# Fitting a minibinder to a flavodoxin domain loop

A phenylalanine sits in a loop of the target, with a second phenylalanine, a methionine, a leucine and a proline close by and lysines among them. This oily, positively charged patch belongs to a flavodoxin domain-containing protein from an Oscillospiraceae bacterium. Facing it is a helical minibinder of 69 residues.

Target sequence: MKIKMRVLTATNKGKLLSIADMIAAEKSNYKADIIPPAYPCETERLVVIIATAAAKYSTATEIFCKNMNKSQAQNVAFIIDGDKEKAQQLIDWVKSAGANVCENVLYINGGLPFKFMKKVSDAEKAQVNEWLESVLKAMA

Starting binder: MNLYEFIEEVLGFVDDFEQLEMLYDNVDEVAREFLRRAGYSEEALEDEELLERVKAYIRRRLRERMAAQ

Every structure and outcome here is a computational prediction, untested by experiment.

At the start, the binder's second helix lies along target P113, F114, F116 and M117, while binder V10 and V14 touch P113 and L112 respectively. Residues numbered above 100 always belong to the target, and swaps always belong to the binder. Each mutant is made from, and compared with, the best design so far, called the incumbent.

## Mutant 1

Problem: In helix 2, binder M22 touches target F116 and M117, and binder L23 touches F114 and F116. What does M22F+L23Y do?

Solution: The pair is predicted to weaken binding, and the starting design stays. No reliable pose emerges, perhaps because rigid rings fit this patch less easily than aliphatic chains.

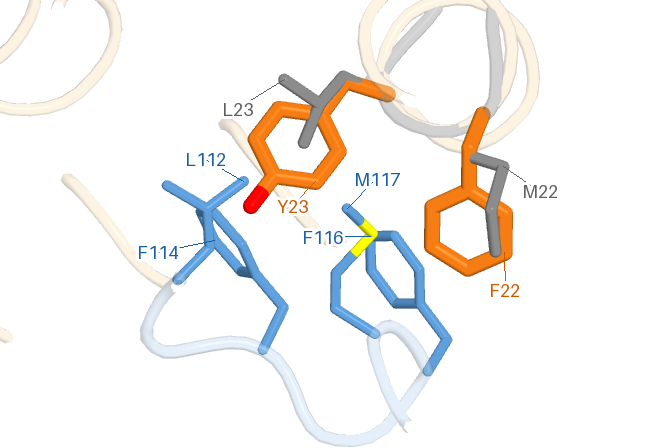
M22F+L23Y overlaid on the incumbent's pose, with old side chains gray, new ones orange, and target L112, F114, F116 and M117 blue. The close-ups each come from a single predicted structure, whose polar contacts are dashed; a bond that most other predictions lack is treated as absent in the text.

## Mutant 2

Problem: Further along helix 2, binder E29 rests on target F116 and binder R37 on P113. How does removing both charges with E29L+R37A fare?

Solution: It is computed to be unfavorable and is dropped. The binder cannot be placed with confidence; alanine may be too short to reach P113.

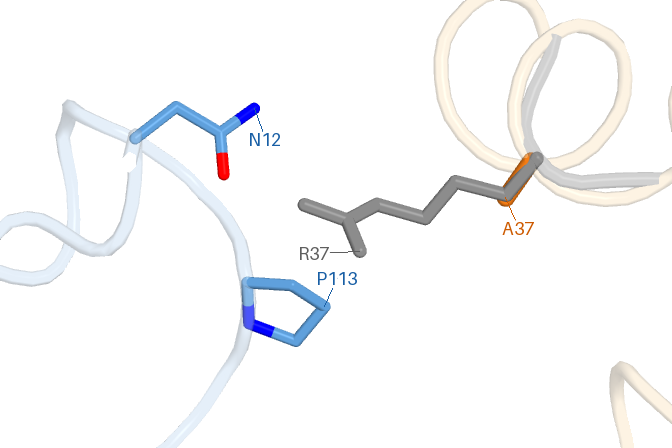
R37A overlaid on the incumbent's pose beside target N12 and P113.

## Mutant 3

Problem: Binder E29 meets target F116, binder E33 meets F114, and V30 between them meets both. What follows from E29P+V30A+E33D?

Solution: Binding is predicted to weaken, so the incumbent stays. The pose is uncertain. Proline may disrupt the helix, and alanine offers the rings less surface.

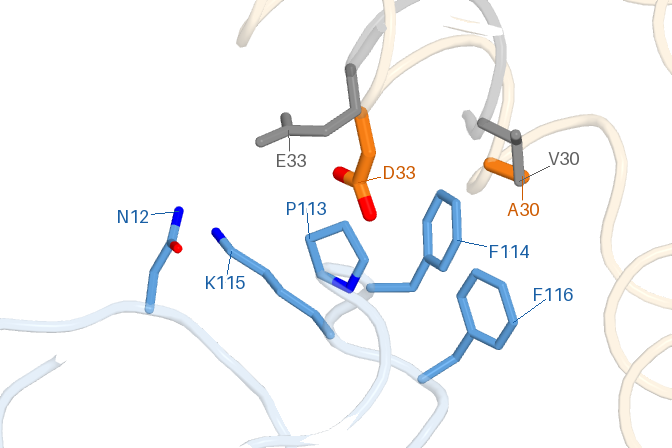
V30A+E33D near target P113, F114, K115 and F116.

## Mutant 4

Problem: Q19L+M22V+R37E alters binder residues touching target M117, F116 plus M117, and P113 respectively. What do you expect?

Solution: These swaps are computed to be unfavorable and are discarded. With no dependable pose, the cause is unclear, though valine has less reach than methionine and suits helices less well.

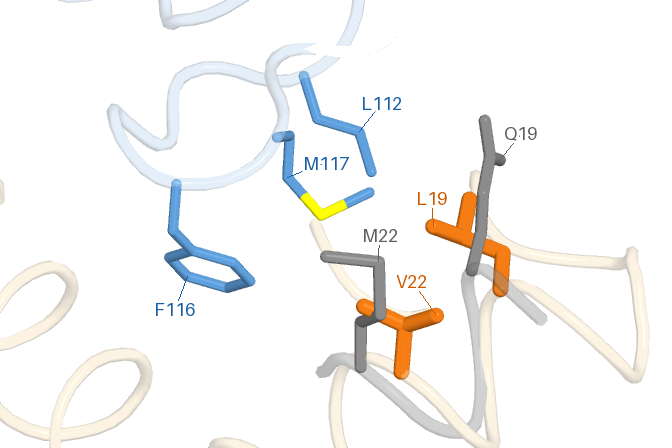
Q19L+M22V near target L112, F116 and M117.

## Mutant 5

Problem: Binder E18, early in helix 2, grazes target K119, while binder E29 lies against F116. How does E18P+E29D compare?

Solution: The mutant is predicted to weaken binding and is set aside. Its placement is unresolved, possibly because proline constrains the backbone or aspartate falls short of F116.

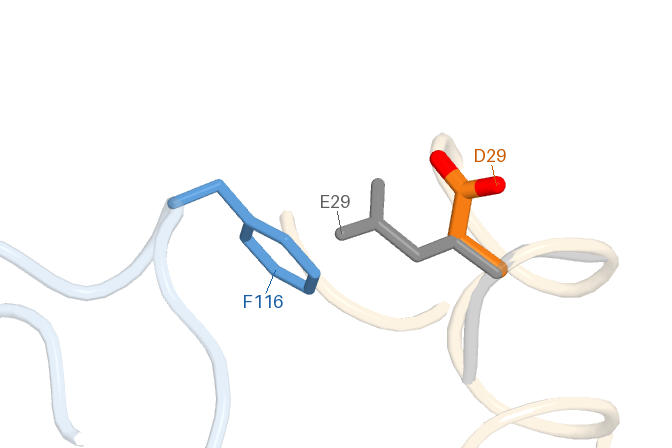
E29D overlaid on the incumbent's pose beside target F116.

## Mutant 6

Problem: Binder F13, in helix 1, has no lasting target contact, and binder E33 touches F114. What does F13R+E33V do?

Solution: It is predicted to strengthen binding greatly and becomes the incumbent. Binder R13 hydrogen-bonds to the G111 backbone and lies against L112, despite the nearby positive charge of target K13. Binder V33 keeps the F114 contact. A new anchor and an oilier partner for the ring may both help, but their effects cannot be separated.

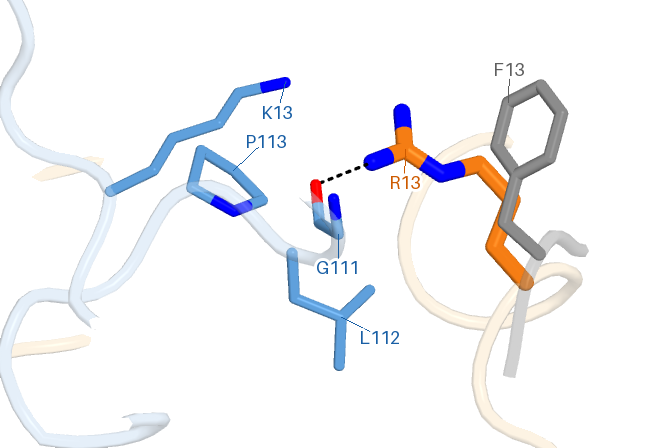
F13R near target K13, G111, L112 and P113.

## Mutant 7

Problem: Binder I7 in helix 1, Y40 in a loop and I58 in helix 4 make no consistent target contact. What comes of I7L+Y40F+I58L?

Solution: The set is computed to be strongly unfavorable and is dropped. The new residues also stay off the target, but binder R13 loses its hydrogen bond to G111. Altered packing within the binder may shift that arginine.

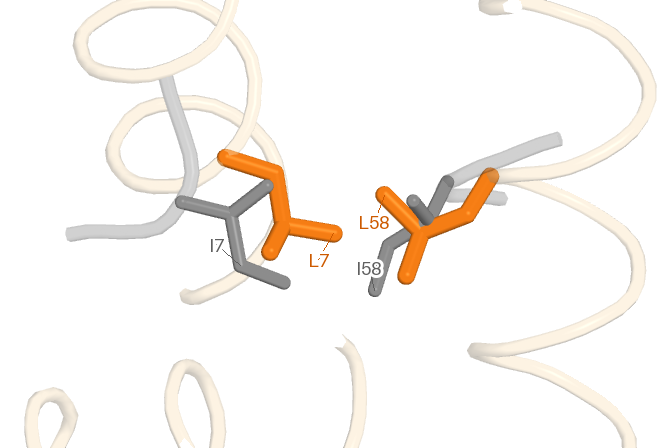
I7L+I58L, with no target residue close enough to draw.

## Mutant 8

Problem: Binder R13 engages target G111 and L112, and binder Q19 touches M117. How does R13W+Q19I fare?

Solution: Binding is predicted to weaken sharply, and the incumbent stands. No trustworthy pose remains. Tryptophan probably cannot reproduce arginine's flexible reach to the backbone.

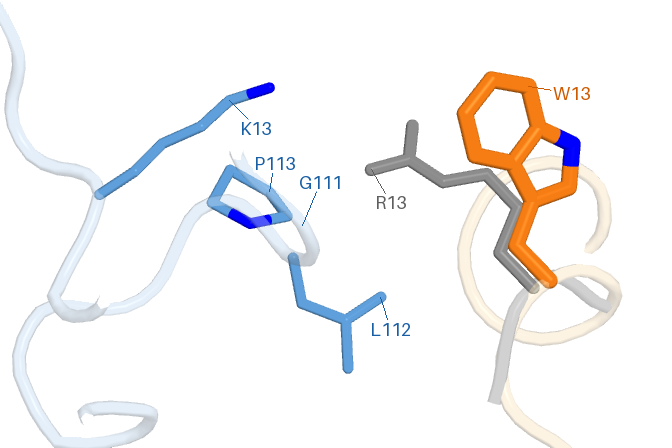
R13W overlaid on the incumbent's pose near target K13, G111 and L112.

## Mutant 9

Problem: Binder M22 and L23 both touch target F116 and M117, and L23 also reaches F114. What about M22R+L23I?

Solution: This pair is computed to be unfavorable and is not kept. Binder R22 retains both contacts and adds a hydrogen bond to the F116 backbone. However, binder I23 touches only F116, and R13 loses its bond to G111. Those losses plausibly outweigh the gain.

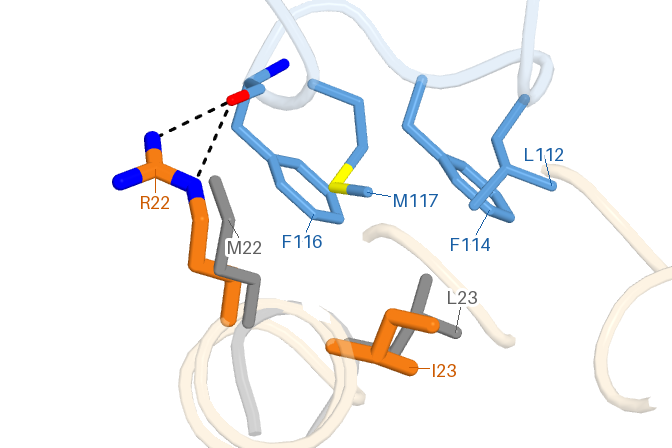
M22R+L23I near target L112, F114, F116 and M117.

## Mutant 10

Problem: Binder N26 and E29, about a helical turn apart, both lean on target F116. What follows from N26S+E29Q?

Solution: The swaps are predicted to weaken binding greatly and are discarded. The binder has no clear placement. Serine may cover the ring poorly, and glutamine removes a negative charge that may suit this lysine-rich loop.

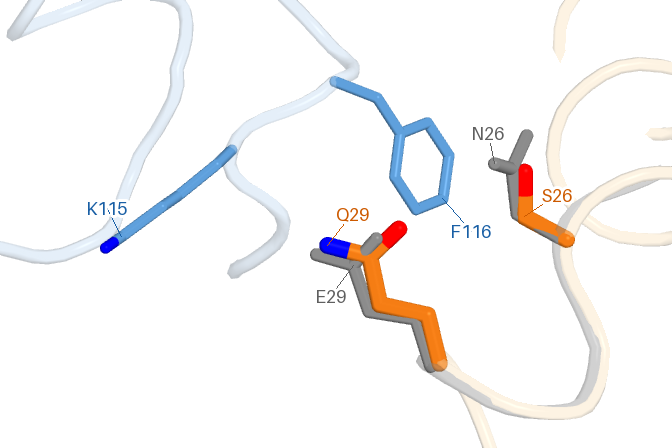
N26S+E29Q overlaid on the incumbent's pose beside target K115 and F116.

## Mutant 11

Problem: R13Y+V33E replaces the binder's arginine at target G111 and L112 and its valine at F114. What do you expect?

Solution: It is computed to be highly unfavorable, so the incumbent stays. The pose is unreliable. An aromatic at position 13 and glutamate at 33 nearly recreate the starting design, which likely undoes the gain of mutant 6.

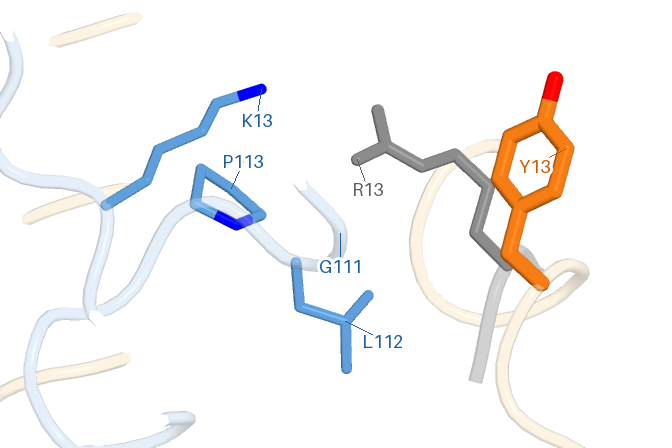
R13Y near target K13, G111, L112 and P113.

## Mutant 12

Problem: Neither F6 nor I7, in the binder's first helix, touches the target steadily. What does F6M+I7L do?

Solution: The pair is computed to be favorable and becomes the incumbent. Both new residues remain off the interface, so contacts do not explain the gain. Helix 1 may settle better against the rest of the binder.

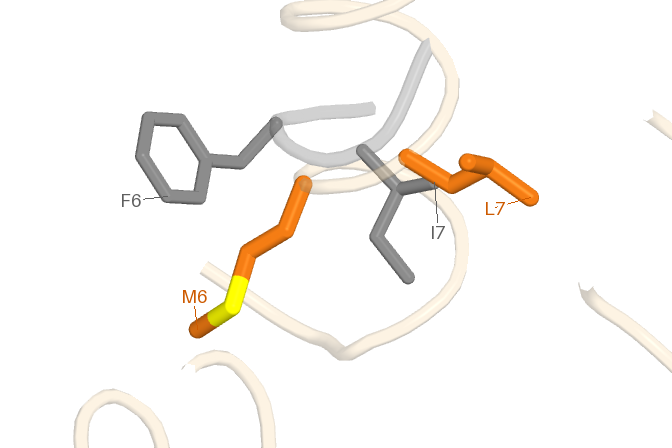
F6M+I7L, with no target residue within drawing range.

## Mutant 13

Problem: Binder D15 and Y40, in loops, and L62, in helix 4, lack regular target contacts. How does D15E+Y40F+L62I compare?

Solution: Binding is predicted to strengthen, and all three swaps carry forward. None gains a steady contact, leaving the reason open. Since I7L and Y40F have now each appeared in an improved design, I58L is the suspect in mutant 7, although the combination could be responsible.

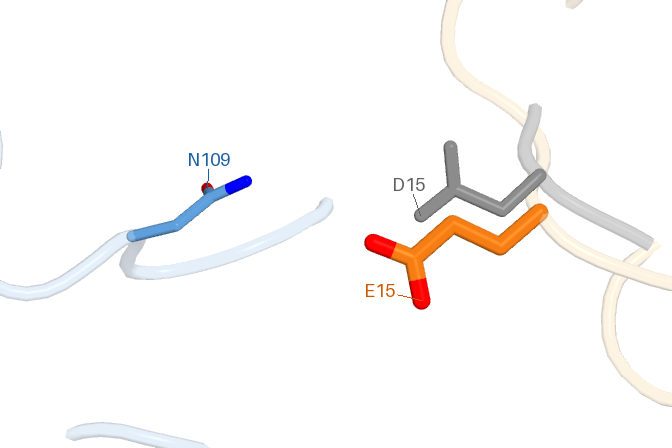
D15E near target N109.

## Mutant 14

Problem: Binder R13 meets G111 and L112 close to target K13, and binder N26 touches F116. What comes of R13E+N26I?

Solution: This mutant is predicted to weaken binding severely and is dropped. No convincing pose appears. Glutamate might attract target K13, but its side chain cannot donate a hydrogen bond to a backbone carbonyl as arginine can. N26I may also contribute.

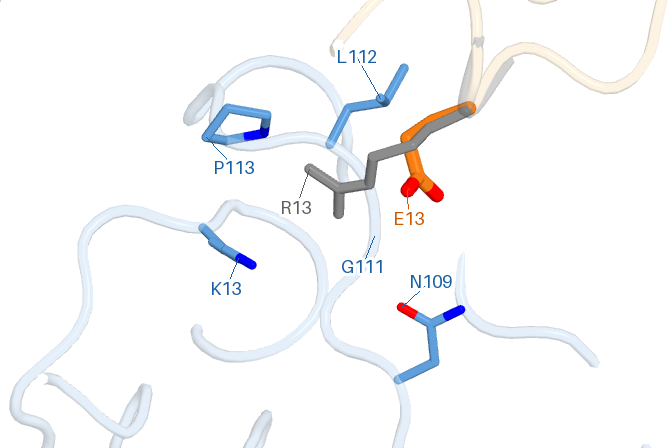
R13E overlaid on the incumbent's pose near target K13, G111 and L112.

## Mutant 15

Problem: Binder M22, N26 and V30 all touch target F116, with M22 also on M117 and V30 on F114. What about M22E+N26I+V30L?

Solution: The trio is computed to be very unfavorable and is not kept. The binder adopts a different pose, in which its E22 touches M117 and hydrogen-bonds to the backbone of K118 and K119. Binder I26 meets F116, but L30 only brushes L112 and P113. The new bonds apparently fail to repay the lost packing on the rings.

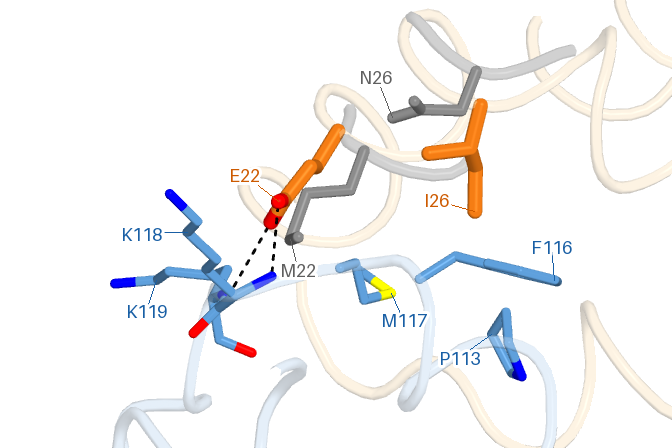
M22E+N26I near target F116, M117, K118 and K119, with the incumbent overlaid on the mutant's pose.

## Mutant 16

Problem: Binder N26 lies against target F116, and binder F34 against F114. How does N26H+F34L fare?

Solution: Predicted binding is essentially unchanged, and the incumbent stays. Binder H26 still touches F116, while L34 has no persistent target contact. Either the F34 contact is dispensable or histidine compensates for its loss.

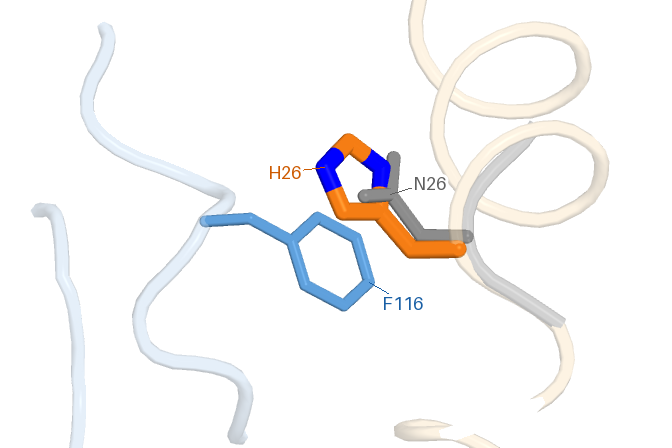
N26H beside target F116.

## Mutant 17

Problem: R13H+E29R changes the binder's arginine at target G111 and L112 and its glutamate at F116. What do you expect?

Solution: Together they are predicted to weaken binding greatly and are discarded. The pose cannot be pinned down. Histidine may be too short to reach G111, and binder R29 may be repelled by the loop's lysines.

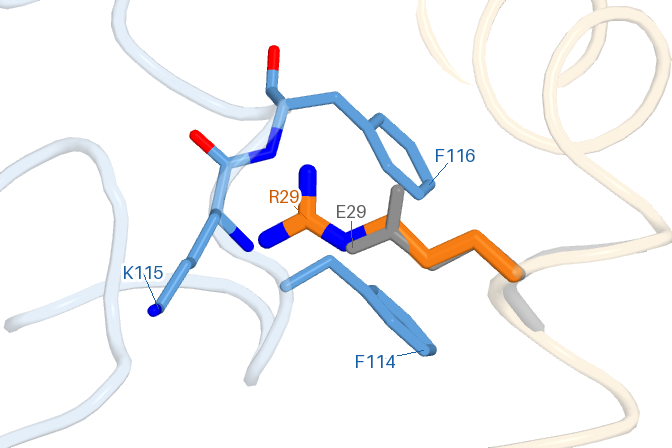
E29R overlaid on the incumbent's pose near target F114, K115 and F116.

## Mutant 18

Problem: Binder E29 contacts target F116, and binder F34 contacts F114. What follows from E29K+F34W?

Solution: The result is computed to be strongly unfavorable, so the incumbent remains. No secure placement is found. Positive charge at position 29 is again a possible cause, as is crowding by the larger tryptophan.

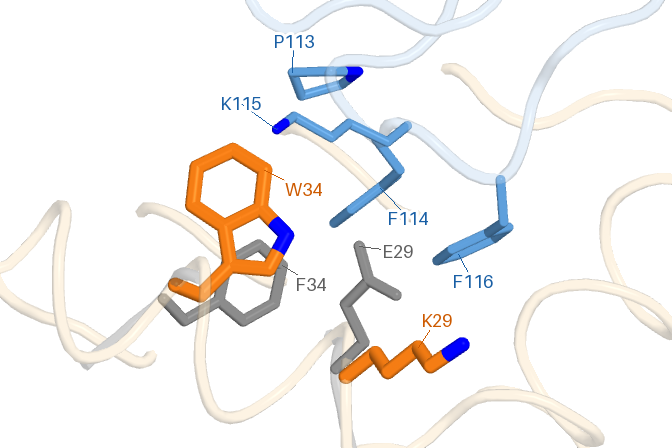
E29K+F34W overlaid on the incumbent's pose near target P113, F114, K115 and F116.

## Mutant 19

Problem: Binder Q19 touches target M117, while binder L23 spans F114, F116 and M117. What does Q19M+L23I do?

Solution: Binding is predicted to weaken sharply, and the mutant is dropped. Binder M19 keeps the M117 contact, but I23 loses both rings and touches only M117. Binder R13 also no longer sits near target K13. As in mutant 9, isoleucine's branching near the backbone seems to fit less well than leucine's shape.

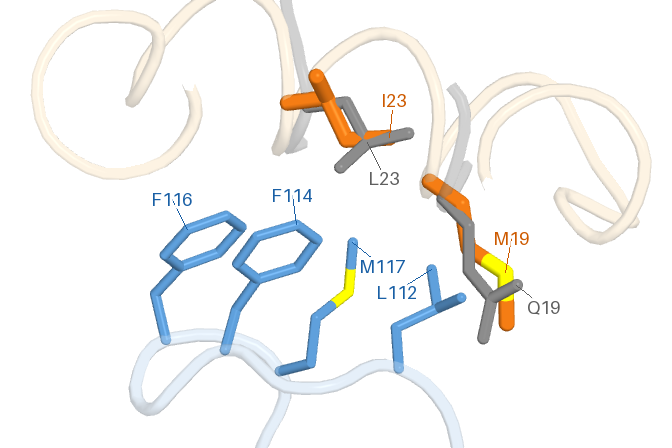
Q19M+L23I near target L112, F114, F116 and M117.

## What this target wants

The best design is mutant 13, which carries F6M+I7L+F13R+D15E+E33V+Y40F+L62I and is predicted to bind far more strongly than the start.

Final binder: MNLYEMLEEVLGRVEDFEQLEMLYDNVDEVARVFLRRAGFSEEALEDEELLERVKAYIRRRIRERMAAQ

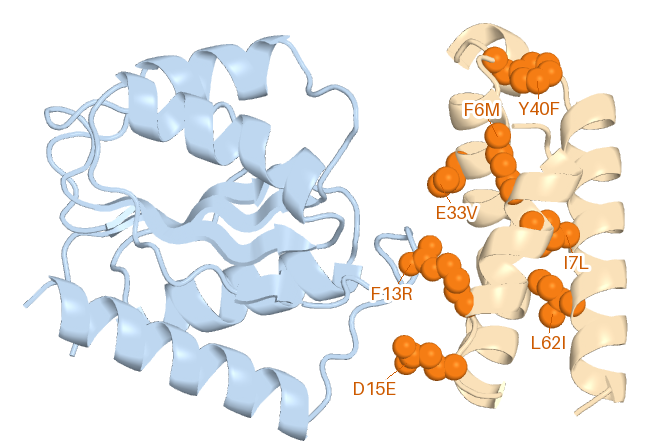
The whole final complex, with the target pale blue, the binder pale orange and side chains that differ from the start as orange spheres.

The predictions favor a closely fitted hydrophobic surface around target F114, F116 and M117. On the binder, L23 spans all three, M22 covers F116 and M117, and the compact V30 meets both rings. Binder V10, V33 and F34 complete the surface against F114, with V10 also touching L112.

Around this core, they favor polar side chains on the binder: R13 reaching the G111 backbone and L112, Q19 on M117, N26 and E29 against F116, and E18 in a salt bridge with K119. Histidine at 26 and leucine at 34 are tolerated together.

The predictions disfavor mutants that replace binder R13 or E29, reshape M22, L23 or V30, or put proline in helix 2. Because the swaps always come in groups, these preferences are inferences. Conservative swaps away from the interface shift predicted binding in both directions, so check that any such change preserves the arginine's hydrogen bond and the fit around the two rings.